# A nanobody against a Spiroplasma citri DNA uptake protein

The target, DNA uptake protein from Spiroplasma citri (possibly one domain of it): MIQNNTKFRTFQFGGLKFTVLHKTINDDDENNNSLVLLVKINQYQILLTGDISKKIEINLLKEQLYPITLLQVPHHGSETSSSLVFLHKIMPKVCFISGEKTKRQNYPAPIVIENLKTIRCQIYFTNGK

The starting nanobody, numbered sequentially along its chain: DVQLVESGGGLVQPGGSLRLSCAASGRTSDILLSGWFRQAPGKEREFVVAIFDDGITRDAVSLEGRFTISRDNAKNTVYLQINSLRPEDTAVYYCASVTPDGYERSSGYDFFDYWGQGTLVTVSS

Here is the predicted structure of the unmutated complex.
């Protein structure tokens, strides 16, 4: 049973602390069923967002996520996510964008790059093919 | 439908302090984030500080901690406390808010979808 308004599940593995912030919620948009994980390694916090949209980002605004060391930019930098409001909430130092998942979209969207630069996140691109 | 009205601007001496107020009315329960911007003469509007619904605050990376935002939920009012005022703080200060609709439609800097008219702060040189 998955509950959106209850305490998030936290577990440890290999010296890492994992917190599940979002998972399948019976959403018609398959991207919004992506797993969102906060991973703690000593003082570093890594936020893994999958392909979530702004709809899910709004829910994450309620969470205590500052400071984020490394952000996996949602949905390969799709304009459907990475709002400045969300980015201001979490203020990531390093942001990485996977460049491989688009068949019909030109990712990352220029607006997403602009937003990441506005909060001074250091941007790295990956080629995960 | 959110309306924002700033007050508290004026002429101040360098080194002084000033508190700006932003009274919100209308559908204030929709507000996700409130913030302050400023625009100095001849410059682009810049982000100063924001407060989220849960009380978390964020300021612009360059501000050196002189700007503090707070909120009184009972009065639907957000405050900007400016300390150690300098001549370069002379600007029109704007209150702004974000609602879910603005959040969904945001494209860069326009995620704040409601704005006040601004209040002028002048720091004598």

Nothing was measured in a lab: all structures and outcomes came from computational prediction.

## CDR2 and CDR3

The first variant changed the binder's Arg58 to Lys and Ser107 to Thr. In CDR2, Arg58 had rested against target Tyr66, His88 and Met91 and hydrogen-bonded to the backbone of His88 and Lys89. In CDR3, Ser107 had grazed target Ile111. The pair decreased predicted affinity, so the starting design remained the current lead. No reliable binding pose emerged. Lysine keeps the charge but may not reproduce arginine's hydrogen bonds.

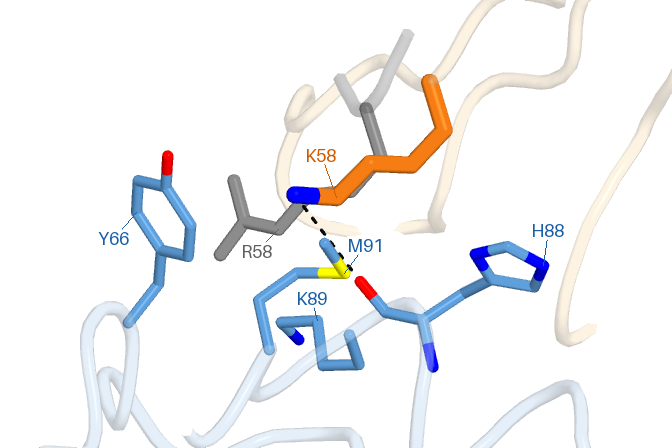
Arg58 to Lys near target Tyr66, His88, Lys89 and Met91, with the old side chain gray, the new orange and target residues blue. Throughout, dashed lines are the polar contacts of just the one model drawn; the text follows the consensus of the predictions, so the two can differ.

Next came Asp54 to Ser and Ile56 to Thr in CDR2. Asp54 had formed a salt bridge with target Lys89, which Ile56 only brushed. With these edits, predicted binding appeared diminished, and both were dropped. The pose was uncertain, but losing the negative charge beside Lys89 was a plausible cause.

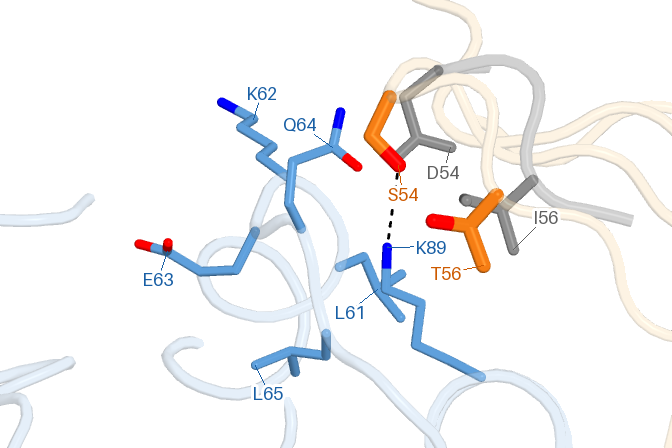
Asp54 to Ser and Ile56 to Thr near target Leu61, Gln64 and Lys89.

Another variant combined Ile56 to Lys with Gly108 to Tyr. Ile56 had lightly touched target Lys89, and Gly108, in CDR3, had skimmed target Leu84, Ile111 and Asn115. According to the prediction, the binder became worse at holding the target, and the lead stood. No dependable pose resulted; repulsion from Lys89 or crowding by tyrosine could have contributed.

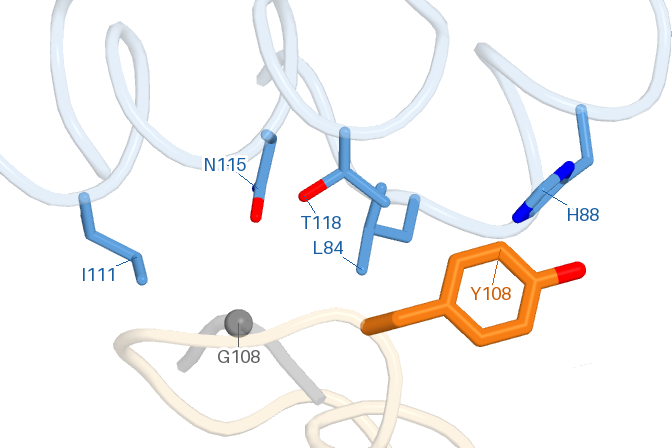
Gly108 to Tyr, overlaid on the earlier pose, near target Leu84, Ile111 and Asn115.

Ser106 to Gly and Ser107 to Thr followed in CDR3. The backbone of Ser106 had hydrogen-bonded to target Lys54, while Ser107 barely reached target Ile111. The computed call was that binding went up, making this the current lead. Gly106 kept its bond. Thr107 packed against Ile111, hydrogen-bonded to target Lys54 and used its backbone to bond with target Leu84 and Asn115. Threonine's hydroxyl and methyl seemed to suit this mixed site, though glycine may have helped the loop settle.

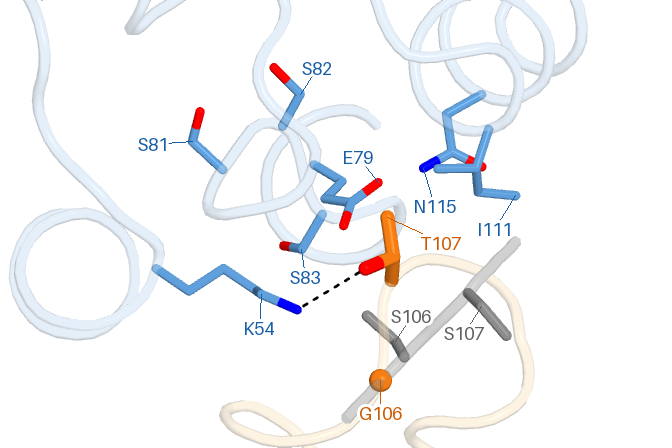
Ser106 to Gly and Ser107 to Thr near target Lys54, Glu79, Ile111 and Asn115.

Asp54 to Trp was tested alone, replacing the binder's salt-bridge partner for target Lys89. Under this edit, predicted affinity fell sharply, and aspartate was retained. The variant had no convincing pose. As with serine, the charge pairing was gone, and the bulky ring may have added a steric cost.

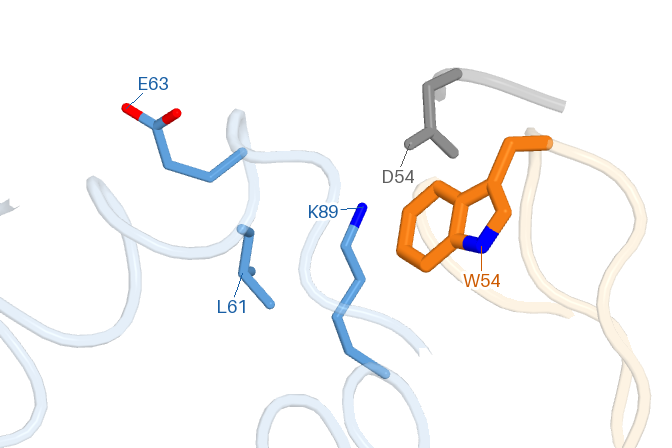
Asp54 to Trp near target Leu61, Glu63 and Lys89.

Arg58 to Lys returned, now with Tyr109 to Val in CDR3. Arg58 had touched target His88 and Met91 and bonded to the backbone of His88 and Lys89. Tyr109 had lain against target Leu84 and hydrogen-bonded to His88. The changes lowered predicted affinity and were discarded. Again the pose was unresolved. Two setbacks with Lys58 cast suspicion on it, although valine also removed a ring and hydroxyl.

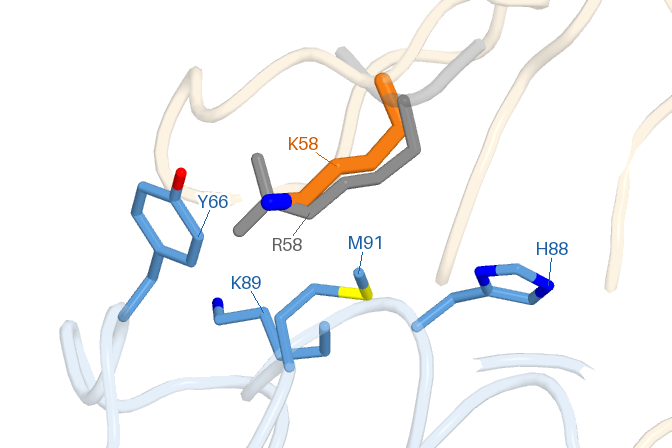
Arg58 to Lys near target Tyr66, His88, Lys89 and Met91.

## Around target Lys54, Ile58 and Val85

The next variant carried Leu33 to Met in CDR1 and Glu104 to Gln in CDR3. Leu33 had packed against target Val85, and Glu104 had skirted target Lys54 and Lys55. Modelled binding appeared enhanced, and this became the current lead. Met33 still met Val85, now joined by binder Val98, and the backbone of Gln104 bonded to Lys54. Better packing or loop placement may have been responsible, but the edits were not separated.

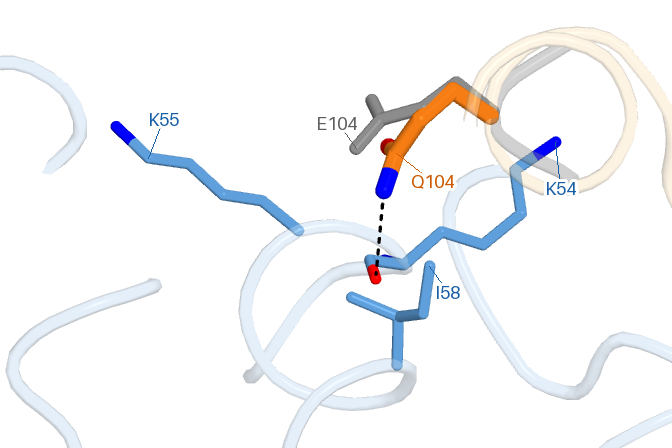
Glu104 to Gln near target Lys54, Lys55 and Ile58.

Tyr103 to Lys was then paired with Gly108 to Ser. In CDR3, Tyr103 had spanned target Lys54, Glu57, Ile58, Leu61, Ser83 and Val85, hydrogen-bonding to Glu57 and Ser83. Gly108 had only glanced off target Leu84, Ile111 and Asn115. The prediction made this binder far worse at holding the target, so neither edit survived. No trustworthy pose was found. A flexible, charged chain probably could not replace the broad aromatic surface.

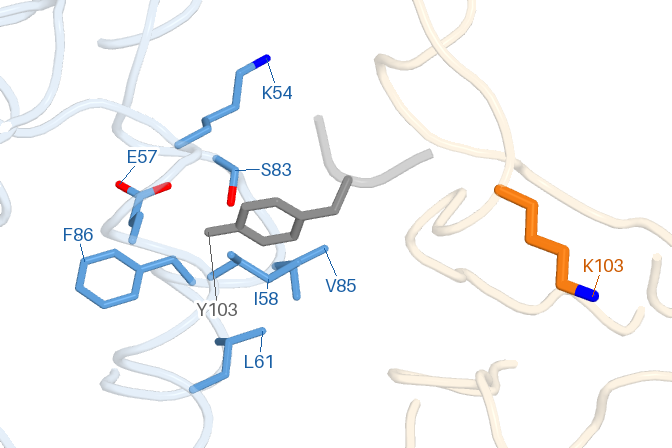
Tyr103 to Lys, overlaid on the earlier pose, near target Glu57, Ile58 and Val85.

Leu32 to Ile in CDR1 came with Asp113 to Asn in CDR3. Leu32 had leaned on target Ile58; Asp113 had no consistent target contact. The call was an increase in predicted binding, and the variant took over as lead. Ile32 only grazed target Ile58 and Leu61, and Asn113 still had no steady partner. Binder Tyr103 gained a backbone bond to target Lys54 but lost target Glu57 and Leu61. These contacts did not explain the gain.

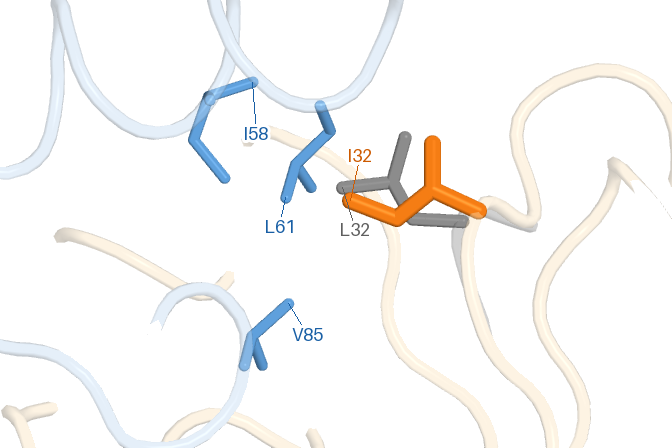
Leu32 to Ile near target Ile58, Leu61 and Val85.

Phe111 to Ala was made alone, at a CDR3 position that had packed against target Ile58, Ser83 and Val85. Under this edit, predicted affinity rose greatly, giving a new lead. Ala111 scarcely touched Val85, but binder Ile32 settled against Ile58, and Tyr103 regained target Glu57 while giving up its backbone bond to target Lys54. The phenyl ring had probably crowded its neighbours: a residue can touch the target and still hinder the fit.

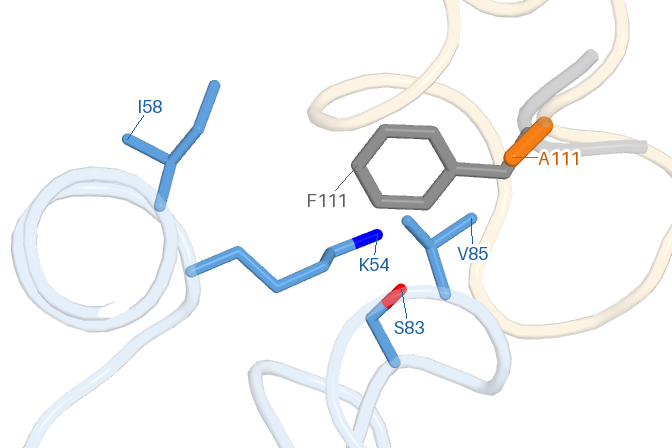
Phe111 to Ala near target Lys54, Ile58, Ser83 and Val85.

## Around target His88

Phe52 to Asp altered a CDR2 residue that had covered target Val85, His88 and Lys89. The change greatly decreased predicted affinity and was not kept. Asp52 still touched His88 and Lys89 but lost Val85, and the binder's framework Phe47 lost His88. A new salt bridge from binder Asp53 to Lys89 did not compensate, suggesting that this patch needed a large nonpolar surface.

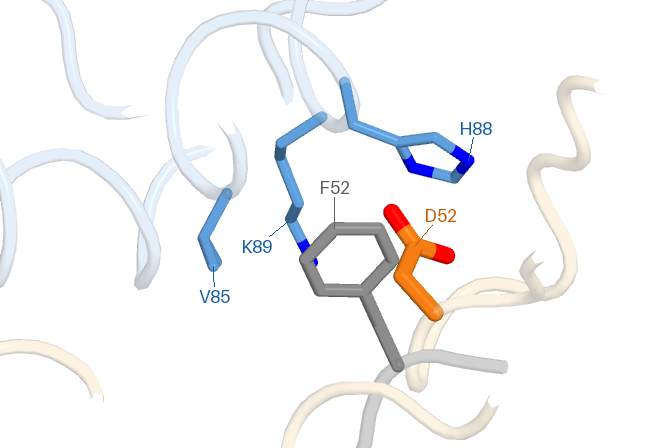
Phe52 to Asp near target Val85, His88 and Lys89.

Gly108 to Asp and Tyr109 to His came next. Gly108 had lightly contacted target Leu84, Ile111 and Asn115, while Tyr109 had packed against target Leu84 and Thr118 and bonded to His88. Predicted binding appeared much diminished, leaving the lead unchanged. The backbone of Asp108 now bonded to target Lys54, and His109 lay against target Glu79 and Ile111. The loop had apparently shifted away from the tyrosine's site.

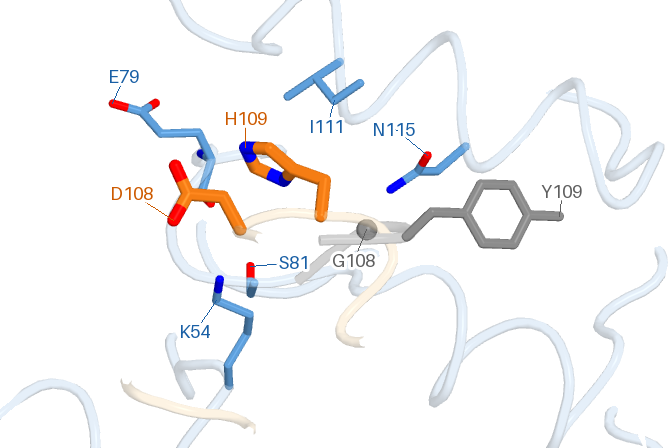
Gly108 to Asp and Tyr109 to His near target Lys54, Glu79 and Ile111, with the old binder overlaid on the new pose.

## Along CDR3 and its neighbours

A further variant changed Pro100 to Phe and Gly106 to Tyr. Pro100 had brushed target Ile58, and the backbone of Gly106 had bonded to target Lys54. The binder was predicted to hold the target far less well, and both edits were dropped. Phe100 packed against Ile58 and Tyr106 kept the bond, but binder Ile32 lost Ile58 and Tyr103 lost target Glu57. Added bulk may have recreated the crowding suspected with Phe111.

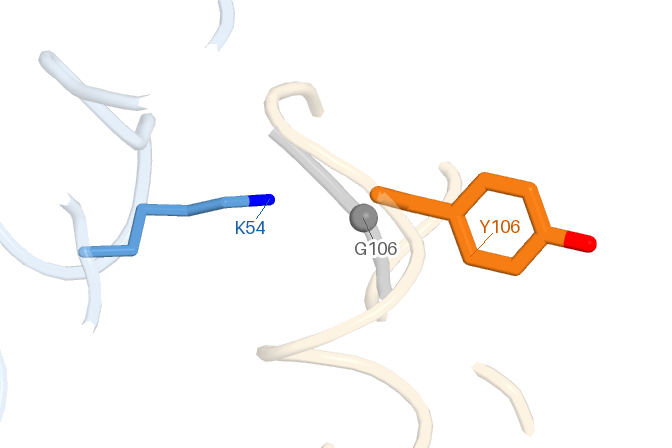
Gly106 to Tyr beside target Lys54.

Arg58 to Val was combined with Thr107 to Lys. Arg58 had contacted target Tyr66, His88, Lys89 and Met91. Thr107 had touched target Ile111 and bonded to Lys54, Glu79, Leu84 and Asn115. The computed call was that binding went down, so the lead stayed. Val58 retained only His88. Lys107 kept the backbone bonds to Leu84 and Asn115 but placed a positive charge near Lys54. Lost reach and repulsion were both plausible costs.

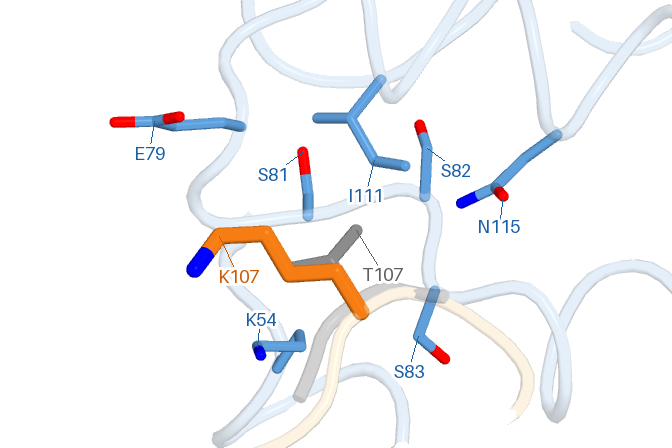
Thr107 to Lys near target Lys54, Glu79, Ile111 and Asn115.

Gly108 to Arg and Tyr109 to Arg replaced the glycine skimming target Leu84, Ile111 and Asn115 and the tyrosine engaging target Leu84, His88 and Thr118. Under these edits, predicted affinity dropped steeply, and they were set aside. Arg108 found no stable partner, and Arg109 only grazed target Ile111 and Glu114. Two long, charged chains probably fitted this partly nonpolar surface poorly.

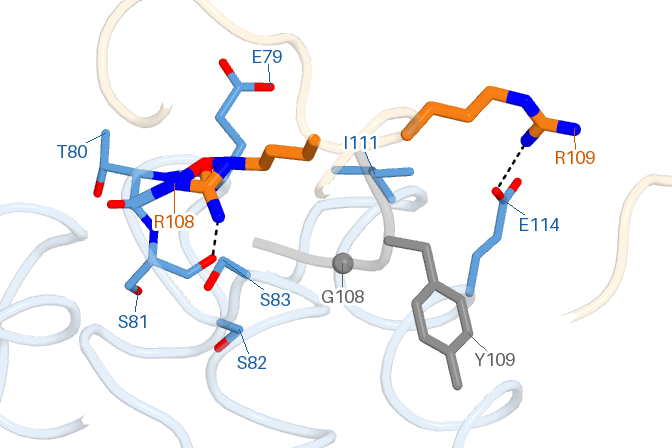
Gly108 to Arg and Tyr109 to Arg near target Glu79, Ile111 and Glu114, with the old binder overlaid on the new pose.

Ile32 to Met accompanied Thr107 to Leu. Ile32 had rested on target Ile58, and Thr107's partners had included target Lys54 and Glu79. The pair decreased predicted affinity and was not adopted. Met32 still met Ile58. Leu107 packed widely and kept its backbone bonds, but the hydrogen bonds to Lys54 and Glu79 vanished, and binder Gln104 and Gly106 each lost a bond to Lys54. Extra packing apparently could not replace the hydroxyl.

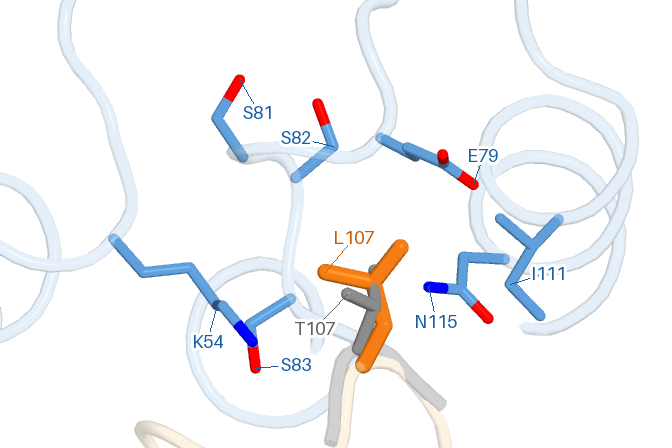
Thr107 to Leu near target Lys54, Glu79, Ser81, Ser83 and Ile111.

Tyr103 to Lys reappeared, with Arg105 to Tyr. Tyr103 had lain across target Lys54, Glu57, Ile58, Leu61, Ser83, Val85 and Phe86, whereas Arg105 barely met Lys54. Modelled binding appeared greatly diminished, and the lead was retained. Lys103 made no lasting contact. Tyr105 packed against Ile58 and bonded to Lys54 through its backbone, but a ring there seemed no substitute for one at 103.

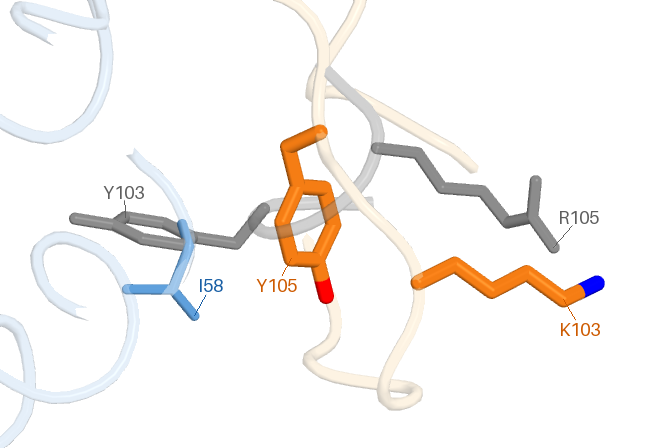
Tyr103 to Lys and Arg105 to Tyr near target Ile58, with the old binder overlaid on the new pose.

Asp54 to Thr was paired with Thr107 to Asn. Asp54 had held the salt bridge to target Lys89, and Thr107 had linked target Lys54, Glu79, Leu84, Ile111 and Asn115. According to the prediction, the binder held the target less well, so the lead stood. Thr54 merely grazed target Leu61 and Lys89. Asn107 gained bonds to the backbone of target Ser81 and Ser83 but lost Lys54 and Ile111. Either edit could have been responsible.

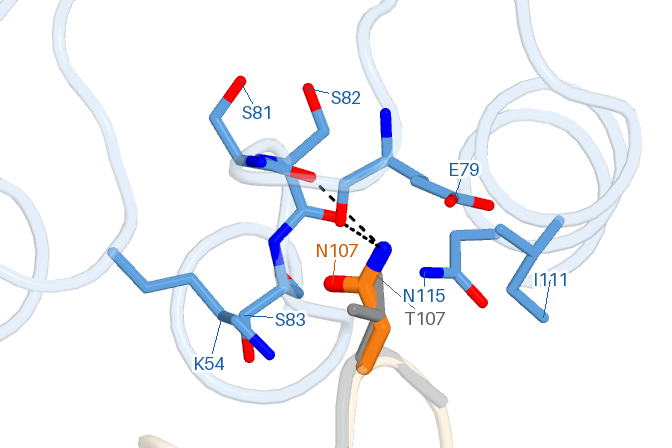
Thr107 to Asn near target Lys54, Glu79, Ser81, Ser83 and Ile111.

## What the target wants from a binder

The best design was the lead established by Phe111 to Ala. It also carried Ile32, Met33, Gln104, Gly106, Thr107 and Asn113, and had a confidently modelled interface and far better predicted binding than the start.

Its sequence: DVQLVESGGGLVQPGGSLRLSCAASGRTSDIIMSGWFRQAPGKEREFVVAIFDDGITRDAVSLEGRFTISRDNAKNTVYLQINSLRPEDTAVYYCASVTPDGYQRGTGYDAFNYWGQGTLVTVSS

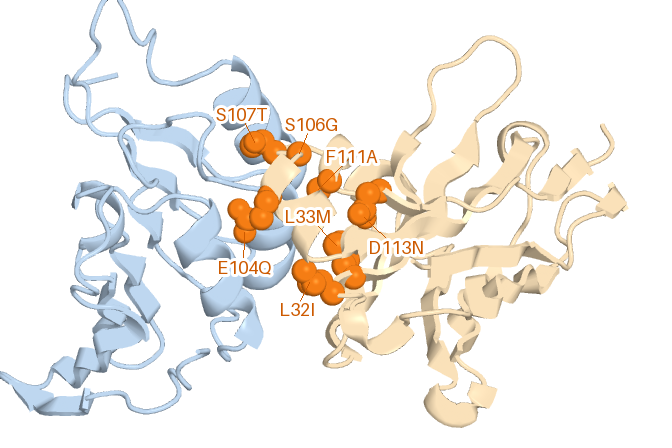
The whole final complex, target pale blue and binder pale orange, with side chains that differ from the start as orange spheres.

The predictions favored nonpolar packing around target Ile58 and Val85, supplied by binder Ile32, Met33, Val98 and the rings of Phe52 and Tyr103, with a small residue at binder position 111. Near target His88 and Lys89, they favored the binder's Asp54 for its negative charge, Arg58 for its reach and hydrogen bonds, and Tyr109 for its ring and hydroxyl. Between target Lys54 and Ile111, they favored binder Thr107, small and both polar and nonpolar, flanked by glycines.

They disfavored replacing those aromatic rings with charged residues, neutralizing Asp54, shortening Arg58 and adding bulk at binder positions 100, 106 to 108 or 111. The evidence was firmest for Asp54, Phe52 and Ala111, where single edits isolated the effect; the other preferences were inferred from paired edits or contacts alone.